# Reading the interface of a minibinder against FliT

FliT is a small helical chaperone involved in flagellar assembly in Enterobacteriaceae. The site considered here ran along several of its helices and mixed hydrophobic side chains with basic ones.

Target sequence: MTHDALRQQIESLLVAMSDSLDKQRWRRLPALHRRLMMLFAQYRDAAPSPDELADLKARLRDGFAQIIARRQARAGQLQARMEKHRQQQEGRLAYSMVNLVAEQTS

Starting minibinder, 87 residues: SESQRLKDDEELKEAFLAVLESTLKQIRQVIRYLEAFMAKEGKRDPGSPELRKAARLHASLVRDAREIERLIEGVRRQLRESYARRQ

Structure prediction before any mutation:
């Protein structure tokens, strides 16, 4: 179904956005968000019922809230790890920080 | 309704902006860490492989931060234009 297919693709984009953030693939975010905007516009243009539209909006709010909360929690954890490693292993980089600079275009 | 369509699009852009701002904050934390490390390691061993690795990582993160800053400014501009259109 057009509505079901669009909703499924939108859900996949939220997952892909969270995964990209977990893997520090910042450069993927704009394209993922642009596609999300386009798919939501297509969903709206397919004339869903008011209940279907409200439900998708609520799902999107919850999805972004979860992404933001996860980013904030991870930032706090990484900050604590950076301080512990700085105090304990001067002269070495913390391994958790090395993964933050991986650049992938695939 | 056009007004409701604009509000929906604004909400999605505001959510994306919050994600970008959170990401920039995280990158800046790592940049500060690397700068402190590089200053200390540079005094200890200027030829250190760890220093060279930190410098490469730092340069990459500075580029990423600048790109995210540009994206944030673009989204903020789009939001300002959209808010003005709804008056």
């Amino acid at each position: 179904m057009t509505h079901d297919a669009l909703r499924q693709q939108i859900e996949s984009l939220l997952v892909a956005m969270s995964d990209s953030l977990d893997k520090q693939r910042w450069r993927r975010l704009p394209a993922l968000h642009r596609r999300l905007m386009m798919l939501f516009a297509q969903y709206r243009d397919a004339a869903p019922s008011p209940d279907e539209l409200a439900d998708l909006k609520a799902r999107l709010r919850d999805g972004f809230a979860q992404i933001i909360a996860r980013r904030q929690a991870r930032a706090g954890q990484l900050q604590a790890r950076m301080e512990k490693h700085r105090q304990q292993q001067e002269g070495r980089l913390a391994y958790s920080m090395v993964n933050l600079v991986a650049e992938q275009t695939s | 309704s056009e007004s409701q369509r604009l509000k929906d699009d604004e909400e999605l852009k505001e959510a994306f902006l919050a994600v970008l701002e959170s990401t920039l904050k995280q990158i800046r934390q790592v940049i500060r860490y690397l700068e402190a490390f590089m200053a200390k390691e540079g005094k200890r061993d200027p030829g250190s492989p760890e220093l060279r690795k930190a410098a490469r990582l730092h340069a990459s993160l500075v580029r990423d931060a600048r790109e995210i800053e540009r994206l944030i400014e673009g989204v903020r501009r789009q939001l300002r234009e959209s808010y003005a259109r709804r008056q």

In the starting complex, binder helix 1 stretched from target F40 and R44, past F64 and W26, to M82 and M97. Binder helix 2 met target V98 and V101 at one end and W26 and P30 at the other. Binding was never measured; all structures and outcomes here came from computational prediction. Each trial mutated the best design so far, called the current lead, and was compared with it.

Trial 1. Predicted binding by the E50D variant resembled that of the starting design, which remained the current lead. On helix 2, the glutamate had only grazed target G91, R92 and L93, and the shorter aspartate only grazed target Y95. With the charge preserved and so little contact, there was probably little at stake.

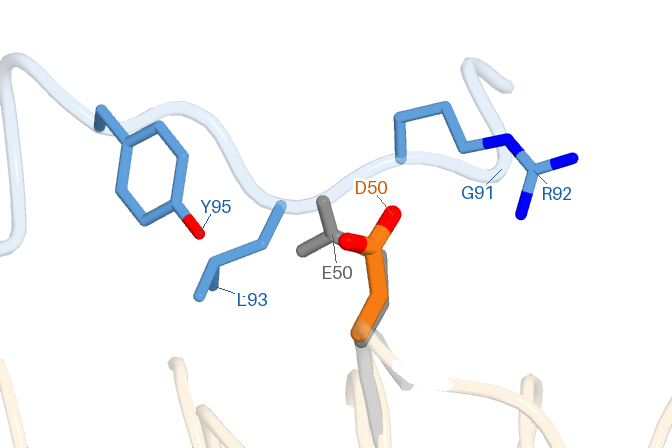
E50D near target G91, R92, L93 and Y95, with the old side chain gray, the new one orange and target residues blue. Here and below, any dashes link polar atoms that lie close in one sampled model; the text goes by what most predictions agree on, which may be fewer bonds.

Trial 2. F16Y was predicted to stabilize the complex. The phenylalanine on helix 1 had rested against target L29 and H33; tyrosine kept both and also reached target M17. Tyrosine adds a hydroxyl to the same ring, which may suit a partly polar pocket containing histidine. Contacts shifted elsewhere too, including loss of the salt bridge from binder D9 to target R44. F16Y was carried forward.

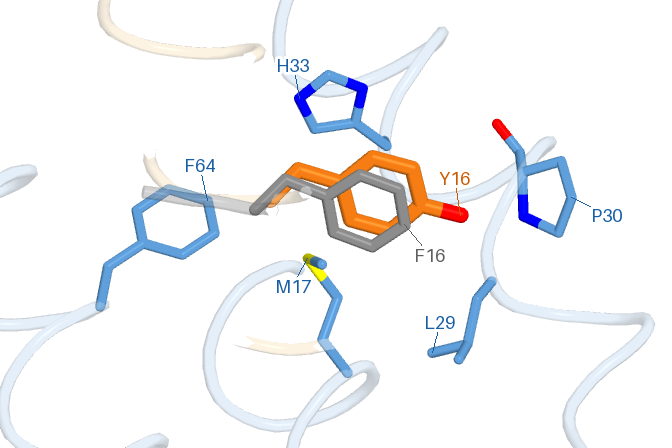
F16Y among target M17, L29, P30, H33 and F64.

Trial 3. The variant with Q4T and E11W was expected to bind about as well as the current lead, and was not kept. Position 4, early in helix 1, hardly met the target with either side chain. At position 11, tryptophan gave up a salt bridge to target R61 but lay against K57, L60 and R61. The broader contact brought no evident benefit.

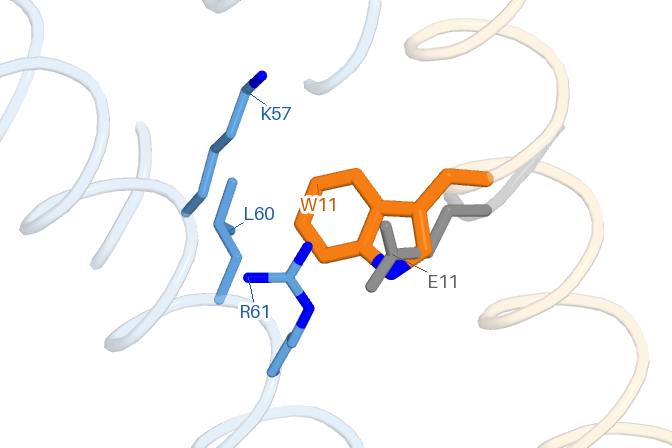
E11W beside target K57, L60 and R61.

Trial 4. With E11I and S22A, both on helix 1, modelled binding matched that of the current lead, so neither was retained. Isoleucine lost the salt bridge to target R61 and found no lasting partner. Alanine settled against target R71, where serine had merely brushed target I68, R71 and Q72. The two effects may have been small, or may have cancelled.

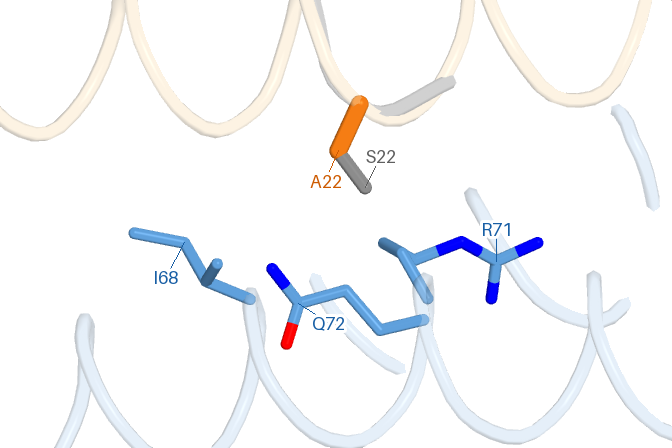
S22A near target I68, R71 and Q72.

Trial 5. K13R with E50N left the computed stability of the complex unchanged, and both were set aside. Arginine on helix 1 preserved lysine's charge and its contact with target M37. Binder E50 lay against target A94 and Y95 in the current lead, whereas asparagine made no consistent contact, suggesting that this packing contributed little.

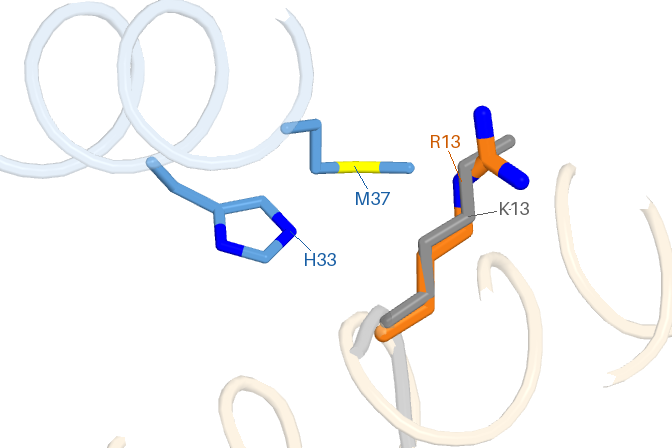
K13R beside target H33 and M37.

Trial 6. The I68W variant was predicted to bind worse, and was dropped. The isoleucine on helix 2 had sat against target W26. Tryptophan touched both W26 and L29 of the target, but binder D64 lost its hydrogen bond to W26, and binder Q26 lost contact with target A75. The bulky ring plausibly disturbed a close fit, outweighing contacts gained near the start of helix 1.

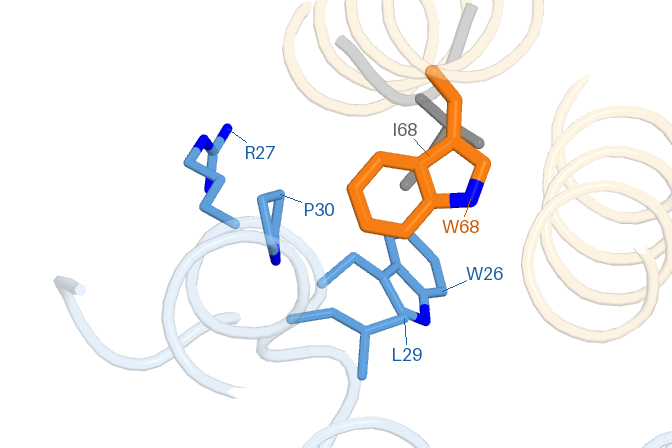
I68W among target W26, R27, L29 and P30.

Trial 7. Computed binding by the Q26I variant was similar to that of the current lead, which stayed in place. The glutamine on helix 1 had hydrogen-bonded to target R71 and touched A75. Isoleucine's side chain could not form that bond but leaned on both residues, so nonpolar contact may have compensated.

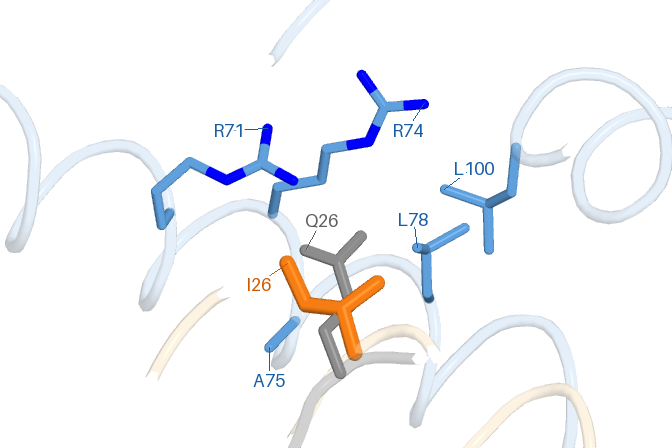
Q26I with target R71, R74, A75, L78 and L100.

Trial 8. E67D had no clear effect on the predicted stability of the complex and was not adopted. The glutamate on helix 2 had skimmed target W26 and R27, and aspartate skimmed only R27. Shortening a peripheral side chain while keeping its charge apparently mattered little.

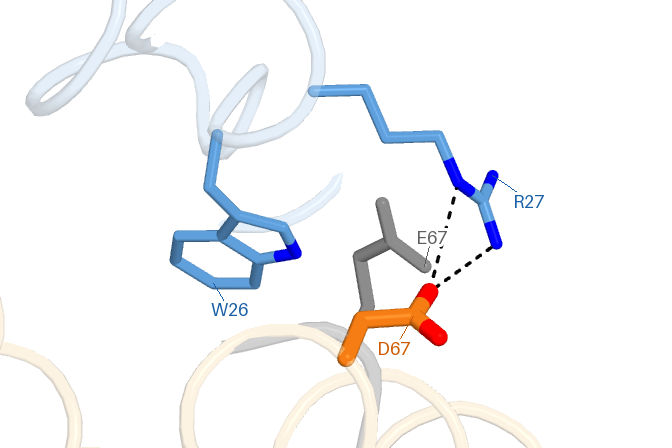
E67D near target W26 and R27.

Trial 9. The variant carrying E11D and L71P bound about the same in the prediction, and was not kept. Aspartate lost the salt bridge to target R61, while proline maintained leucine's contact from helix 2 to target P30. Binder D9 regained its salt bridge to target R44. Proline usually strains a helix, and the contacts did not establish why no penalty appeared.

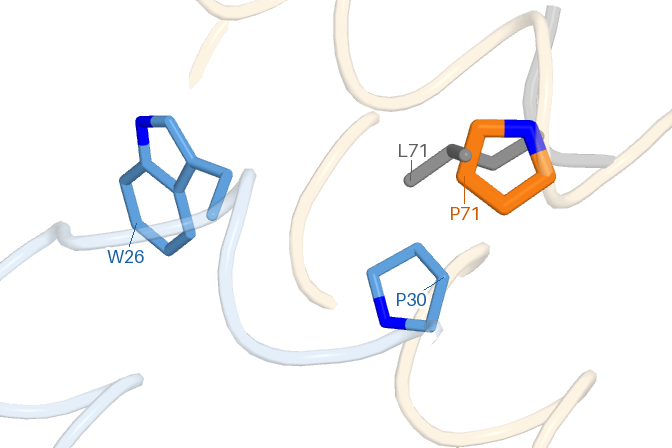
L71P beside target W26 and P30.

Trial 10. Predicted binding by the E11N variant was level with that of the current lead, so glutamate stayed. Neutral asparagine gave up the salt bridge to target R61 and held no other contact. This single mutation supported what the earlier pairs had suggested: the bridge was dispensable, perhaps because water competes well for such charges.

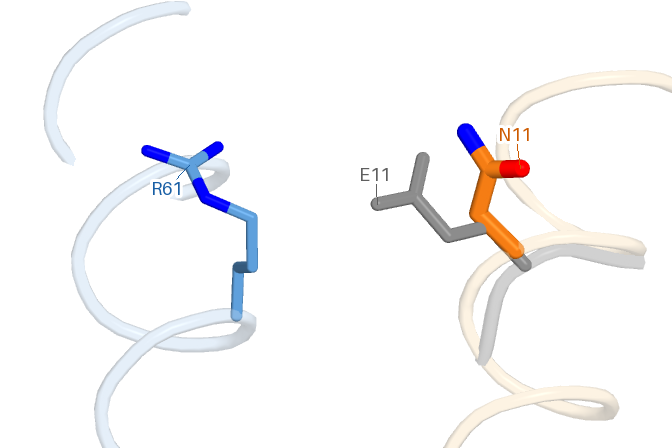
E11N near target R61.

Trial 11. F37K left the modelled complex about as stable as before and was not carried forward. The phenylalanine, late in helix 1, had touched target A94, whereas lysine had no settled partner. The salt bridge from binder D9 to target R44 returned. In this design, the ring seemed to contribute little.

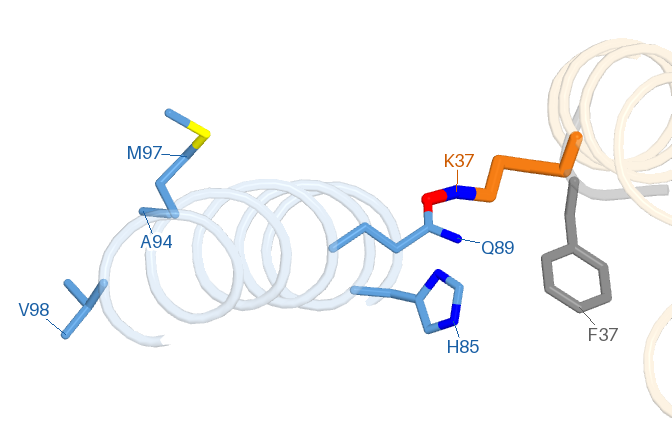
F37K with target H85, Q89, A94, M97 and V98.

Trial 12. The variant combining R5Y and E11D was expected to bind much like the current lead, which was retained. Binder R5 had formed a salt bridge with target D45 while sitting close to the like charge of target R44. Tyrosine removed both the attraction and the repulsion, resting on R44 with a backbone hydrogen bond, possibly an even trade. Aspartate at position 11 again lost contact with target R61.

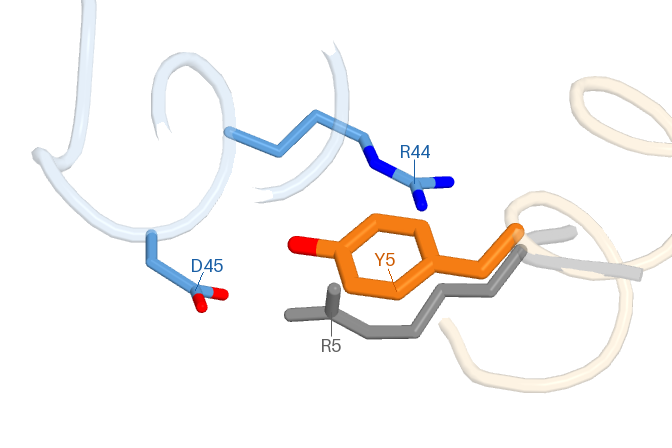
R5Y beside target R44 and D45.

Trial 13. Modelled binding by the Q26E variant resembled that of the current lead, and glutamine was kept. Glutamate replaced the hydrogen bond to target R71 with a salt bridge but lost the packing against target A75. Since amide, acidic and hydrophobic side chains had fared alike, binder position 26 appeared permissive.

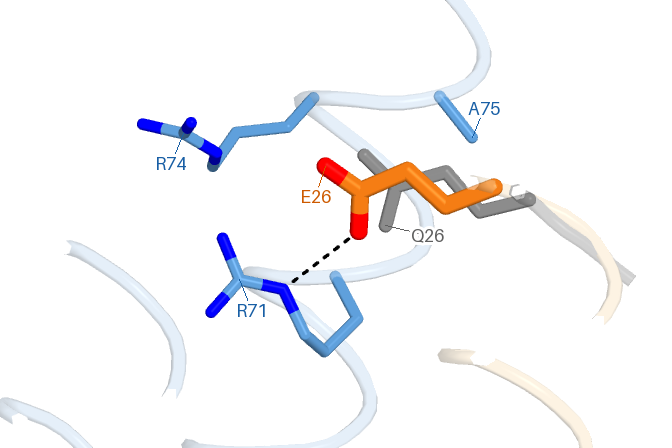
Q26E near target R71, R74 and A75.

Trial 14. Together, V30K and Y33M on helix 1 were predicted to stabilize the complex. Valine had touched target V101; lysine also reached target L78 and Q104 and hydrogen-bonded to T105. Its long carbon chain and charged tip may suit this mixed surface. Methionine lost tyrosine's hydrogen bond to the backbone of target M82, but kept the packing against M82 and M97 and added L78. Binder K53 also gained a hydrogen bond to target N99. Neither mutation was tested alone, so the credit belonged to the pair, and both entered the current lead.

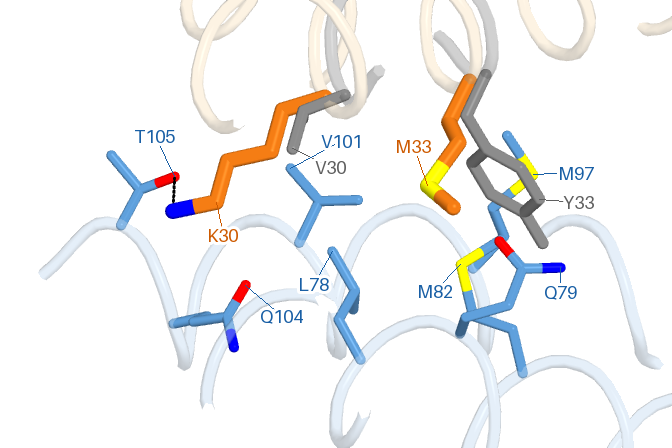
V30K and Y33M among target L78, M82, M97, V101, Q104 and T105.

Trial 15. The variant with L20Y and K30R was computed to bind worse, and was discarded. On helix 1, tyrosine pressed against target L29, which leucine had scarcely reached. Arginine kept contact with target L78 but lost lysine's contacts with V101, Q104 and T105. Its broader tip may have fitted poorly despite the same charge, although L20Y could also have been responsible.

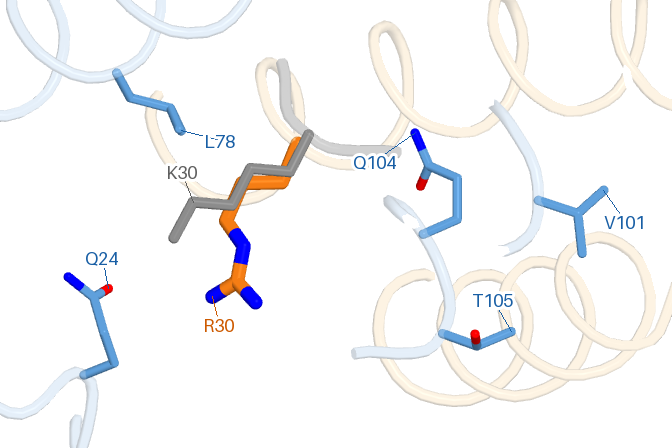
K30R with target Q24, L78, V101, Q104 and T105.

Trial 16. Predicted binding by the L12V variant surpassed that of the current lead, and the mutation was kept. Valine preserved leucine's packing against target M37, F40 and L60, though a backbone hydrogen bond to target H33 disappeared. Among other shifts, binder Y16 exchanged target L29 for F64, binder S22 met target I68, and binder E11 formed a salt bridge with target K57. The smaller side chain may have let helix 1 settle more favorably.

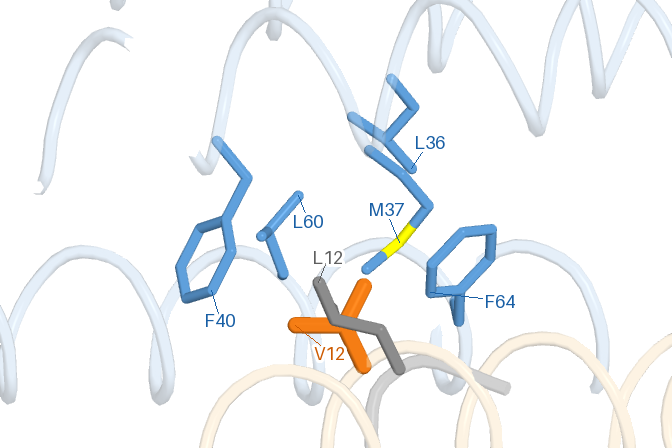
L12V among target L36, M37, F40, L60 and F64.

Trial 17. E50W left the predicted stability of the complex essentially unchanged and was not retained. Glutamate had touched target Y95, while tryptophan spread across Y95, V98 and N99. As with aspartate and asparagine earlier, the substitution made little difference, suggesting that this part of helix 2 contributed little.

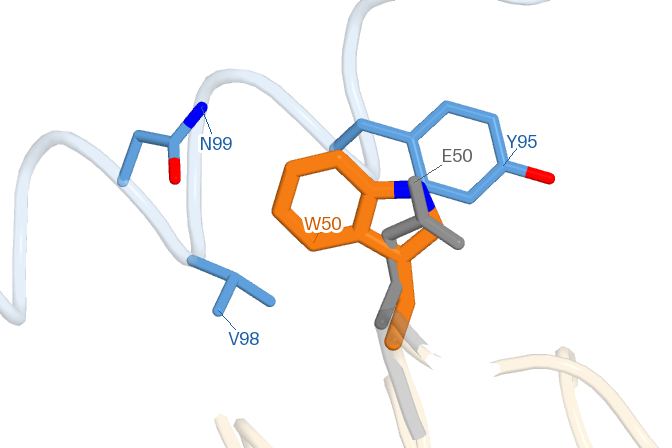
E50W beside target Y95, V98 and N99.

Trial 18. The variant with Y16K and Q26I was predicted to bind far worse, and was rejected. Lysine still touched target M17 and H33 but lost F64, while isoleucine traded a hydrogen bond to the backbone of target R71 for added contact with A75. Q26I alone had been neutral in an earlier design, making Y16K the likelier cause. Replacing a ring with a charge in a largely hydrophobic pocket was probably costly.

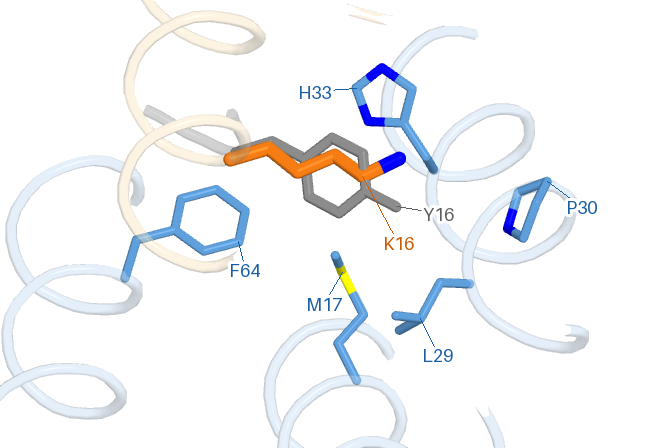
Y16K among target M17, L29, P30, H33 and F64.

The best design overall came from trial 16 and carried L12V, F16Y, V30K and Y33M. Its predicted binding was far better than that of the starting design, and its interface was modelled with confidence.

Final sequence: SESQRLKDDEEVKEAYLAVLESTLKQIRQKIRMLEAFMAKEGKRDPGSPELRKAARLHASLVRDAREIERLIEGVRRQLRESYARRQ

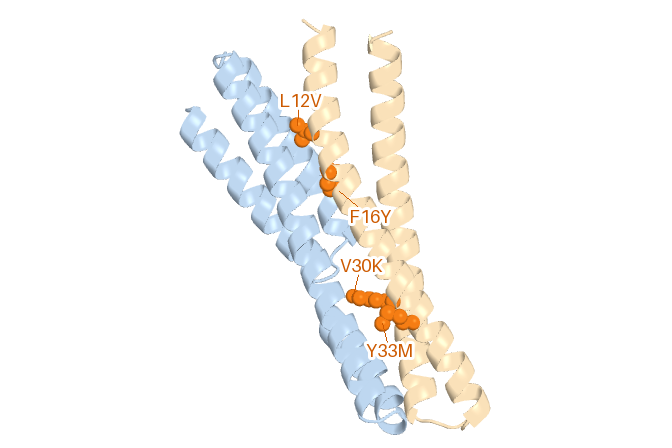
The whole final complex, with the target pale blue, the binder pale orange and side chains that differ from the start as orange spheres.

Against FliT, the predictions favored a well-fitted helix 1. At binder position 16 they preferred an aromatic ring, with tyrosine the best tried, facing target M17, H33 and F64. At position 12 they preferred compact, hydrophobic valine against target M37, F40 and L60. Farther along, they favored the flexible pair of lysine at 30 and methionine at 33, which in the final model met target V101, Q104 and M82. On helix 2, they favored keeping isoleucine at 68 against target W26, alongside the hydrogen bond from binder D64.

Binder positions 11, 26 and 50 tolerated varied chemistry, and extra contact there brought no predicted gain. The predictions argued against tryptophan at 68 and, less certainly because the mutations came in pairs, against lysine at 16 and the combination of tyrosine at 20 with arginine at 30. Overall, they favored side chains matched in size and polarity to their patch of FliT over those that simply touched more of it.